Editing a Minibinder Against a Nucleotidyltransferase

The target was a nucleotidyltransferase from unclassified Acidobacteriota.

Target sequence: MSGSYALQLMTWRDLDIYLEMTDGSVDAFLELGRMLAAAIRPRKASFTDHLHFPATENVRGLYWGIHTDLLSRGGWKIDVWGVGSDTCAERLRHNERIAAGLNADTRAAILSIKNEVCRHPRYRDAITSQHIYDAVQSSGVRTLDEFWRYLGRDHDD

Starting binder sequence: VKFPLSPKLLLLVILGFIALGSDKAFIRKISDDTYRAYFILRDEDGDEAADIHTFKNGKLVAIELKKRRN

Structure prediction before any mutation:
């Protein structure tokens, strides 16, 4: 069973890593990103501190967004979140809840929304797969228009 | 040699994504020298499983598949 096939949700190569960091050191996480960038040579790497400057709808943690052409198979987005132990355990349990809620209807909605978000590069970098999963499963979102309203945005082609 | 938080572990996780076909992983610290990577997988029926890789002192020492109920 491949992950891409098993999920039926992969239209953009997104890898999400939640890394438990018990000390929460910004310096350690920055160094990790530097060393990772040296190893895989990404096209773009972005650091954001959502741990000390939290946003209401984001994971509370340190963030590296890494964009690379790994294995020459097109673009990859690798999200690395450095989070505390309780947050890591909670996110794992949250993922289990999302999995329990998937069916053909919700999968189709998620795929449709992900495909359209990928078409808008301005929004692609600002919108995570978790935003889409939450909208569909927790708020009943099924269409792109409903998704934009869920995020507080009008439809934009 | 201790392996607390290393780019080598993270690179092994990225390679694990490709080999397993997973798109999400949780890396948990078990102790100063031990980490577990929980690779999230689903079968054709949508049942979730975690392929759990345990790394001790930077070395892979165990792999365990744990299935989850819907």
């Amino acid at each position: 069973m491949s992950g891409s096939y098993a999920l039926q949700l992969m239209t953009w190569r997104d890898l999400d890593i939640y890394l438990e960091m018990t000390d929460g050191s910004v310096d350690a996480f920055l160094e990790l990103g530097r060393m990772l960038a040296a190893a895989i040579r990404p096209r773009k790497a972005s650091f954001t501190d959502h741990l000390h400057f939290p946003a209401t709808e984001n994971v509370r943690g340190l963030y590296w967004g890494i964009h690379t052409d790994l294995l020459s198979r097109g673009g990859w987005k690798i999200d690395v979140w450095g989070v505390g132990s309780d947050t890591c355990a909670e996110r794992l349990r949250h993922n289990e809840r999302i999995a329990a809620g998937l069916n053909a209807d919700t999968r189709a909605a998620i795929l449709s929304i992900k495909n359209e978000v990928c078409r808008h590069p301005r929004y692609r970098d600002a919108i995570t797969s978790q935003h889409i999963y939450d909208a569909v499963q927790s708020s009943g979102v099924r269409t792109l228009d409903e998704f934009w309203r869920y995020l507080g945005r009008d439809h934009d082609d | 040699v201790k392996f607390p938080l290393s780019p080598k572990l993270l690179l092994l996780v990225i390679l694990g994504f490709i080999a397993l076909g997973s798109d999400k992983a949780f890396i948990r610290k078990i102790s100063d020298d031990t980490y577990r990577a929980y690779f999230i997988l689903r079968d054709e029926d949508g049942d979730e499983a975690a392929d759990i890789h345990t790394f001790k002192n930077g070395k892979l020492v165990a792999i365990e598949l744990k299935k989850r109920r819907n």

All structures and binding effects described here were predicted by computation, not measured.

Trial 1. With Ser22Ile and Ala25Asp, the predicted complex seemed far more loosely bound than with the starting design, which remained the parent. Binder Ser22 had only grazed target Leu15, but Ala25, in the binder's first strand, had formed backbone hydrogen bonds with target Asp16 and Tyr18. The variant could not be placed reliably. A carboxylate so near target Asp16 may have disrupted this strand pairing, although neither edit was tested alone.

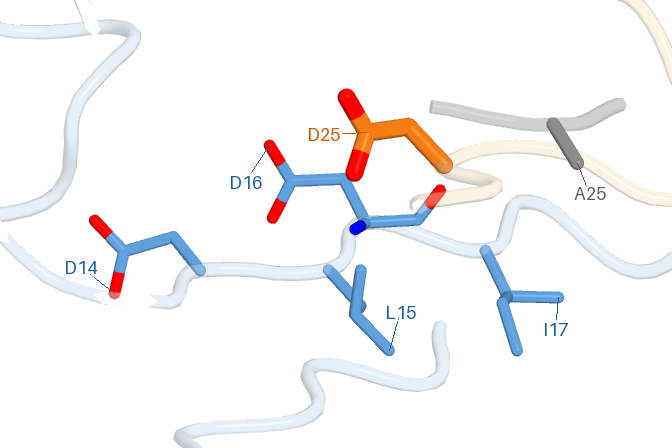
Ala25Asp laid onto the parent's pose, with the old side chain gray, the new one orange, and target Asp14, Leu15, Asp16 and Ile17 blue. Dashes in these pictures mark polar contacts in a single prediction; the discussion ignores those that don't recur across predictions.

Trial 2. Against the parent, the Lys24Tyr and Phe26Tyr variant lost heavily on predicted affinity. Binder Lys24 had touched target Asp16 and hydrogen-bonded to Asn95, while binder Phe26 had nestled among target Tyr18, Cys88, Arg91, Leu92 and Asn95. No dependable pose emerged. A bulky ring at position 24 or a poorly accommodated hydroxyl at 26 could have been responsible.

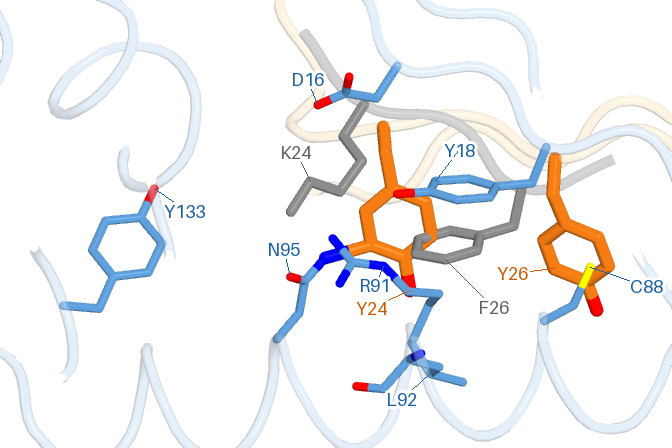
Lys24Tyr and Phe26Tyr with target Asp16, Tyr18, Cys88, Arg91, Leu92 and Asn95.

Trial 3. The sequence containing Leu20Ile and Phe26Ile was predicted to bind about as tightly as the parent, which was retained. Binder position 20 only brushed the target's N-terminus in either form. Binder Ile26 lost target Asn95 but kept Tyr18, Cys88, Arg91 and Leu92, suggesting that this pocket could accept a hydrophobic side chain without an aromatic ring.

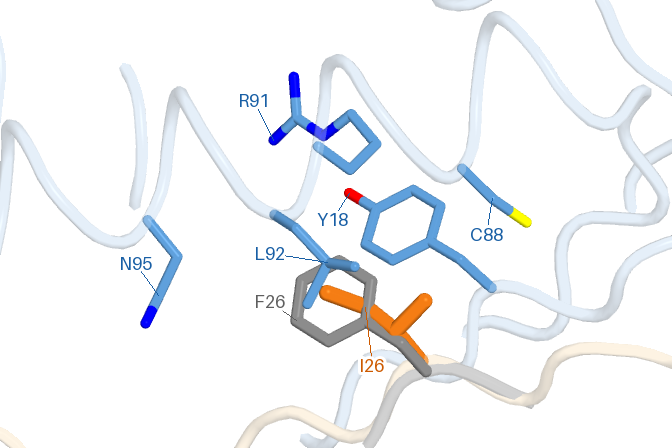
Phe26Ile among target Tyr18, Cys88, Arg91, Leu92 and Asn95.

Trial 4. When Glu44Arg and Glu48Ala were introduced, the modelled complex was about as tight as before, and the parent stayed. Binder Arg44 found no lasting partner, whereas glutamate had grazed target Tyr5. Binder Ala48 lay against target Ala99 and Ala100, removing a negative charge near target Glu96 but also a hydrogen bond to Asn95. The gain and loss may have cancelled.

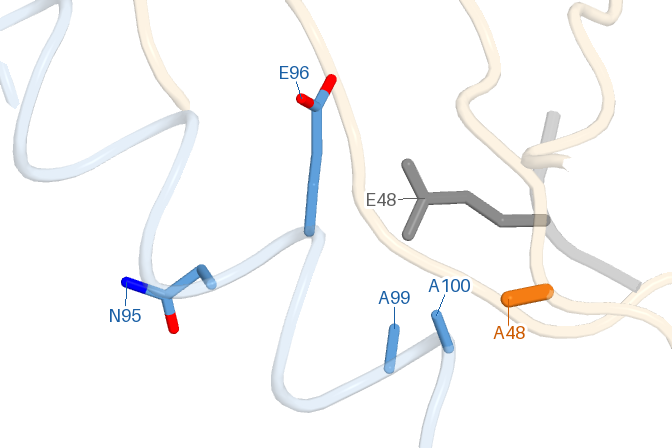
Glu48Ala beside target Asn95, Glu96, Ala99 and Ala100.

Trial 5. The edits Ile27Met and Asp43Ser weakened predicted affinity for the target and were dropped. Binder Ile27 had rested on target Ile17 and Leu19 while its backbone paired with Tyr18 and Glu20; binder Asp43 had made no persistent contact. The variant's placement was uncertain. Losing a β-branched, strand-favoring residue at position 27 seemed the likelier cause.

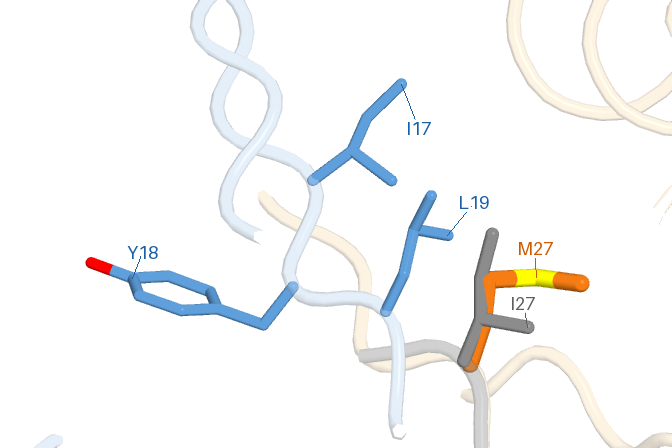
Ile27Met beside target Ile17, Tyr18 and Leu19.

Trial 6. With Pro7Lys and Lys24Arg, the computed complex seemed more loosely bound than the parent's. Pro7, in the binder's first helix, had touched target Leu32 and Met35, a nonpolar patch that would offer little to a charged residue. Arginine preserved the charge of binder Lys24, but perhaps not its fit against target Asp16 and Asn95. Without a reliable pose, neither explanation could be checked.

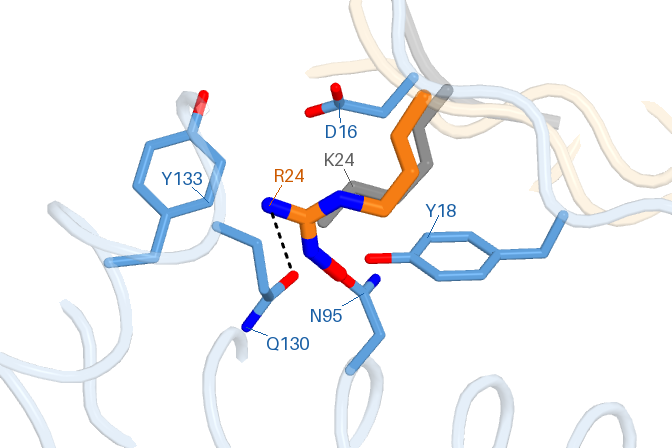
Lys24Arg with target Asp16, Tyr18, Asn95, Gln130 and Tyr133.

Trial 7. Against the parent, the Pro7Ala and Val13Trp variant roughly tied on predicted affinity and was not adopted. Binder Ala7 kept contact with target Met35 but lost Leu32, so a small nonpolar replacement appeared tolerable. At binder position 13, neither valine nor tryptophan engaged the target consistently, and the added bulk apparently went unused.

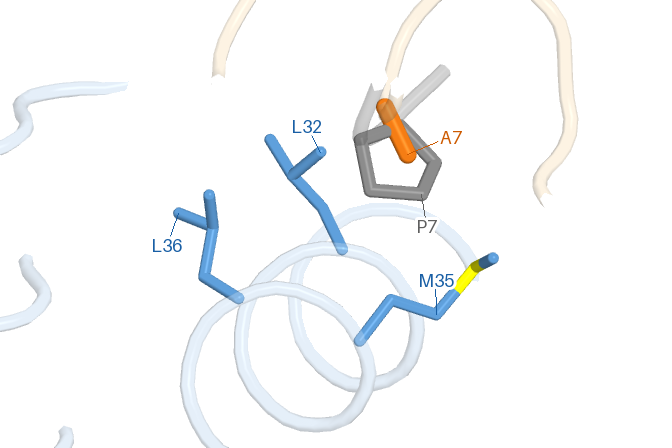
Pro7Ala beside target Leu32, Met35 and Leu36.

Trial 8. The sequence containing Glu44Asn and Gly46Gln was predicted to bind the target more tightly, and it became the parent. In a binder loop, Gly46 had scarcely reached target Arg107, whereas Gln46 hydrogen-bonded to the backbone of target Leu102. Binder Asn44 had no stable contact, and binder Leu5 gained target Leu32. The reach of the glutamine amide offered a plausible explanation, although that edit was not isolated.

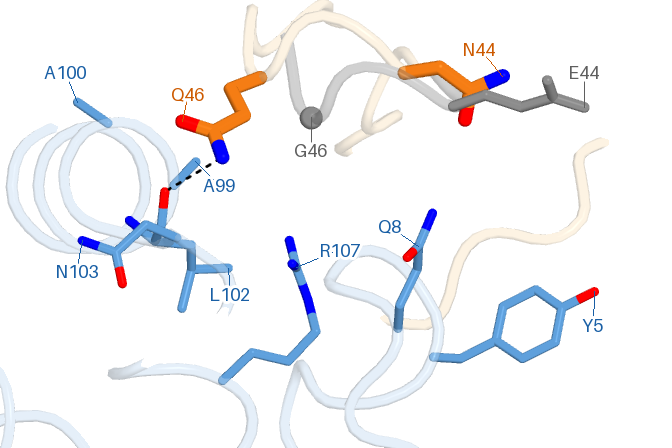
Glu44Asn and Gly46Gln with target Tyr5, Ala99, Leu102, Asn103 and Arg107.

Trial 9. When Asp23Lys and Phe26Leu were introduced, the predicted complex was far weaker than the parent's. Binder Asp23 had touched target Tyr5 and paired with the backbone of target Asp16; Lys23 merely skimmed target Leu15 and Asp16. The pose shifted, and binder Leu26 lacked phenylalanine's contacts with target Arg91 and Asn95. Frayed strand pairing, a less filled pocket, or both could explain the loss.

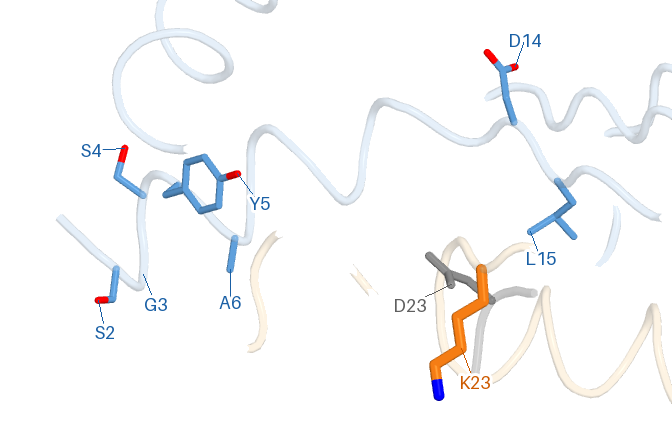
Asp23Lys near target Ser2 through Ala6, Asp14 and Leu15.

Trial 10. The edits Asp23Asn and Glu48Lys improved predicted affinity, and both were carried into a new parent. Binder Asn23 left target Tyr5 but kept the backbone bond to Asp16. Binder Lys48 gave up glutamate's contacts with target Asn95, Glu96 and Ala99, and in the shifted pose binder Lys29 gained a backbone hydrogen bond to target Glu20. Each edit removed a negative charge near acidic target residues, which may have helped, although removing Glu48 in trial 4 had brought no gain.

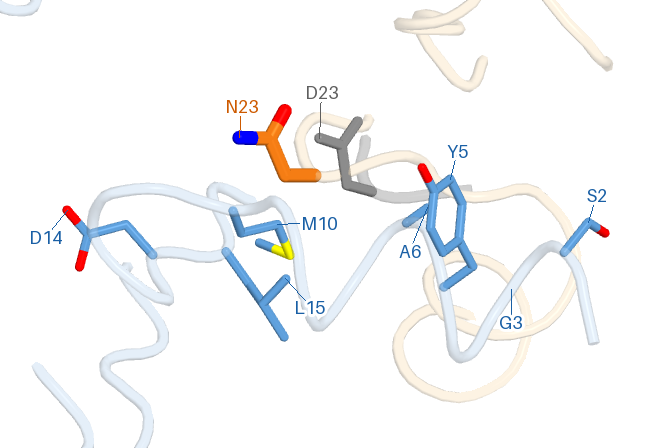
Asp23Asn near target Tyr5, Met10, Asp14 and Leu15.

Trial 11. With Leu5Ile and Arg28Tyr, the modelled complex seemed far more loosely bound than the new parent's. Binder Leu5 had fitted against target Leu19, Met21 and Leu32, and binder Arg28 had formed a salt bridge with target Glu20 while lying on Cys88 and Ala89. No convincing pose remained. Tyrosine could not supply that charge pair, and isoleucine's different branching may also have fitted poorly.

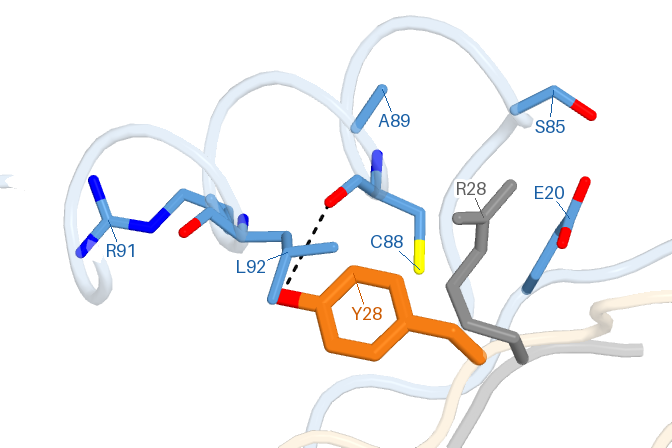
Arg28Tyr with target Glu20, Ser85, Cys88 and Ala89.

Trial 12. Against the parent, the Pro7Ala and Lys29Val variant lost by a wide margin on computed affinity. Binder Pro7 had contacted target Met35 and Leu36, and binder Lys29 had hydrogen-bonded to target Glu20 and Thr22. The variant could not be positioned with confidence. Because Pro7Ala had been tolerated in trial 7, albeit in another background, suspicion fell mainly on the short, nonpolar Val29.

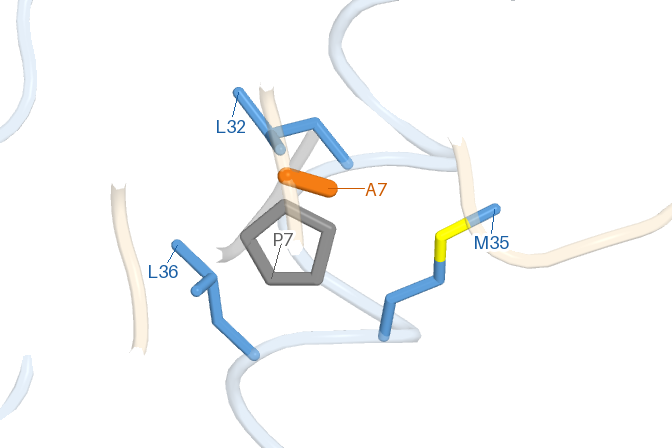
Pro7Ala with target Leu32, Met35 and Leu36.

Trial 13. The sequence containing Asn23Gly and Lys24Val was predicted to bind more loosely than the parent. Binder Gly23 added a backbone bond to target Asp14, while binder Val24 still touched target Asp16 and Tyr18 but lost the hydrogen bond to Asn95. The pose moved, separating binder Leu5, Pro7 and Leu10 from target Met21, Leu36 and Ile17, respectively. New contacts at the binder's N-terminus apparently did not compensate.

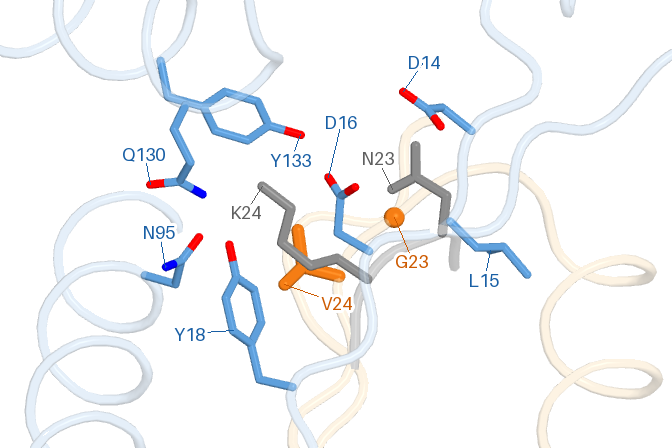
Asn23Gly and Lys24Val with target Asp14, Asp16, Tyr18 and Asn95.

Trial 14. When Ile27Val and Lys29Val were introduced, the predicted complex was far weaker than the parent's and had no trustworthy pose. Valine kept the β-branching of binder Ile27 but offered less surface to target Ile17 and Leu19. At binder position 29, its side chain could not hydrogen-bond to target Thr22. A second large loss involving Lys29Val strengthened the case against that edit without isolating it.

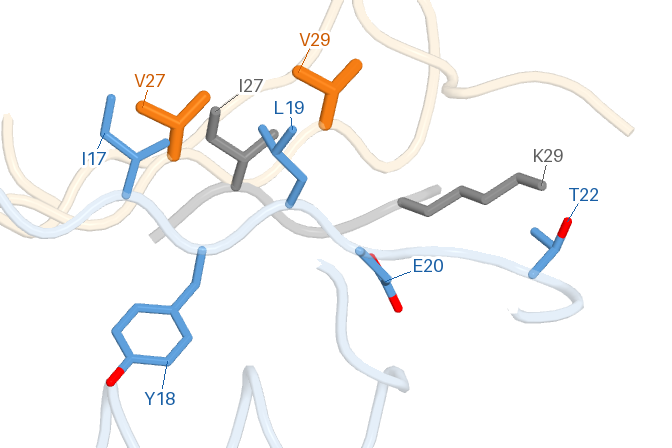
Ile27Val and Lys29Val along target Ile17, Tyr18, Leu19, Glu20 and Thr22.

Trial 15. The edits Phe17Leu and Asn44Glu left predicted affinity about as it was, and the parent was kept. Binder Leu17 covered target Leu15 and Ile17, as phenylalanine had. Binder Asn44 had by now acquired a hydrogen bond to target Arg107, whereas Glu44 only grazed target Leu102. Binder Lys24 also lost its bond to target Asn95, so neither hydrogen bond appeared essential.

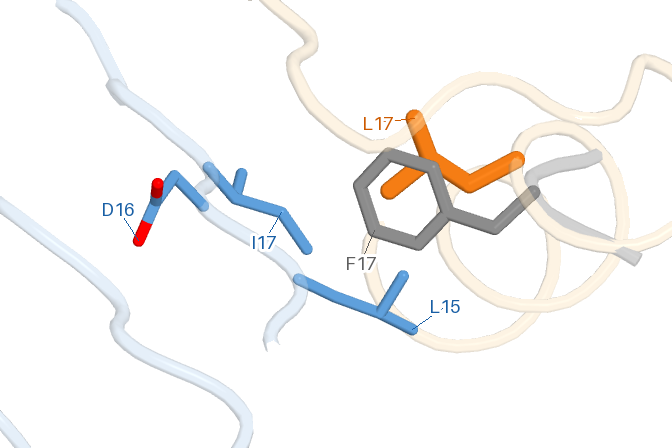
Phe17Leu beside target Leu15, Asp16 and Ile17.

Trial 16. With Ala25Val and Arg28His, the computed complex seemed much more loosely bound than the parent's. Binder Val25 preserved the backbone pairing and added contact with target Ile17. Binder His28 replaced the salt bridge to target Glu20 with a hydrogen bond and lost target Ala89, and the pose shifted. As in trial 11, the missing charge pair was a plausible cause, though valine's bulk may also have displaced the binder.

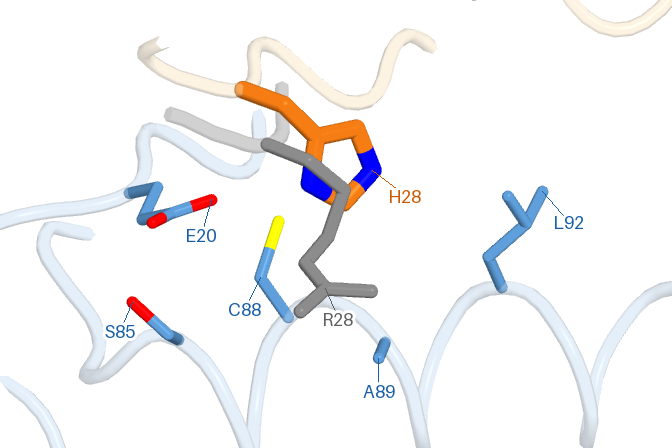
Arg28His with target Glu20, Ser85, Cys88, Ala89 and Leu92.

Trial 17. Against the parent, the Leu11Ala and Ile40Leu variant lost on predicted affinity. Binder Ala11 no longer reached target Leu36. Leu40, in the binder's second strand, kept target Asn95 and added Leu92, but binder Lys24 lost target Asp16, Tyr18 and Asn95. The reduced hydrophobic cover and the disturbance around that lysine probably outweighed the new contact.

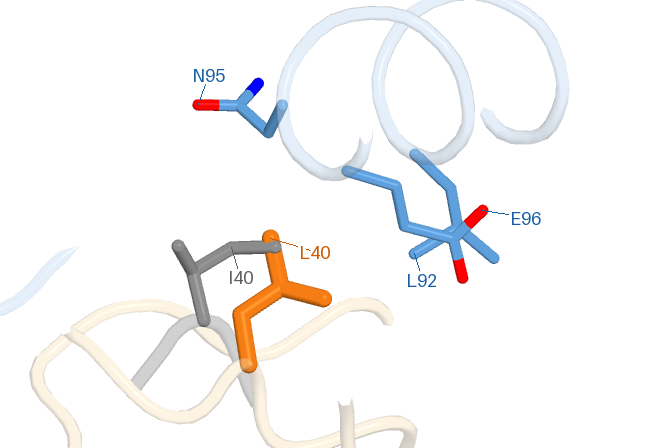
Ile40Leu beside target Leu92, Asn95 and Glu96.

Trial 18. The sequence containing Leu5Met and Tyr38Glu was predicted to bind far more loosely than the parent. Binder Met5 retained target Leu19 but lost Met21 and Leu32, while binder Phe3 moved onto the patch. Binder Glu38 touched target Leu92, as tyrosine had, but brought a negative charge close to target Glu96. Poorer packing and repulsion may both have contributed.

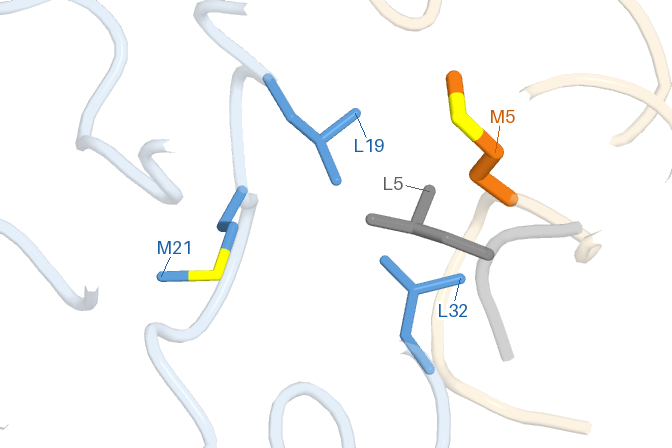
Leu5Met with target Leu19, Met21 and Leu32.

Trial 19. When Asn23Leu and Ile27Arg were introduced, the modelled complex was far weaker than the parent's, and its arrangement was uncertain. Binder Asn23 had paired with the backbone of target Asp16, and binder Ile27 had covered target Ile17 and Leu19. In the parent's pose, arginine would have pressed a charge against those nonpolar residues, a likely penalty, though losing the amide at position 23 may also have mattered.

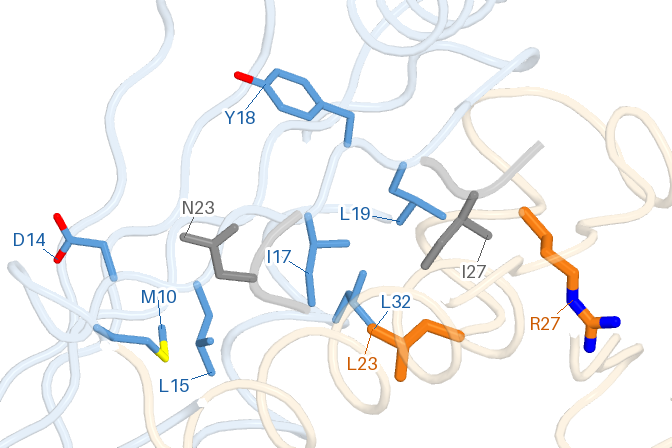
Asn23Leu and Ile27Arg laid onto the parent's pose, with target Asp14, Leu15, Ile17, Tyr18 and Leu19.

The best design overall came from trial 10 and carried Asp23Asn, Glu44Asn, Gly46Gln and Glu48Lys. It was predicted to bind far better than the starting design, and its interface was modelled with confidence.

Final binder sequence: VKFPLSPKLLLLVILGFIALGSNKAFIRKISDDTYRAYFILRDNDQDKAADIHTFKNGKLVAIELKKRRN

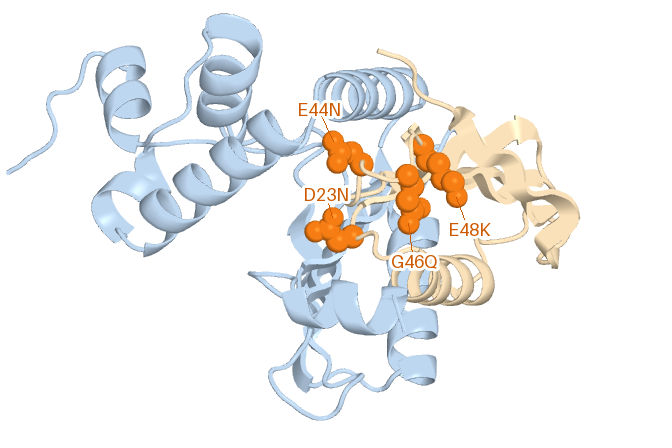
The whole final complex, with the target pale blue, the binder pale orange, and side chains that differ from the start as orange spheres.

The predictions favored a binder whose residues 23, 25 and 27 paired backbone to backbone with target Asp16, Tyr18 and Glu20. Along this stretch they favored asparagine at 23, lysine at 24, a small alanine at 25, phenylalanine or isoleucine at 26, and isoleucine at 27. Long, positive side chains followed, with binder Arg28 and Lys29 meeting target Glu20 and Thr22. Because edits came in pairs, these individual preferences remained inferences.

Beside the strand, the predictions favored nonpolar binder residues at 5, 7, 10, 11 and 17 over target Leu15, Ile17, Leu19, Met21, Leu32, Met35 and Leu36, with leucine preferred at 5 and 11, and binder Tyr38 against target Leu92. The gains came from binder loops, where amides at 23, 44 and 46 and lysine at 48 replaced acids and a glycine, although glutamate at 44 was also tolerated. The changes to avoid, judged by predicted binding, were charges facing the hydrophobic patch, new acids near target Asp16 or Glu96, replacement of binder Ile27, and loss of the positive side chains at 28 and 29.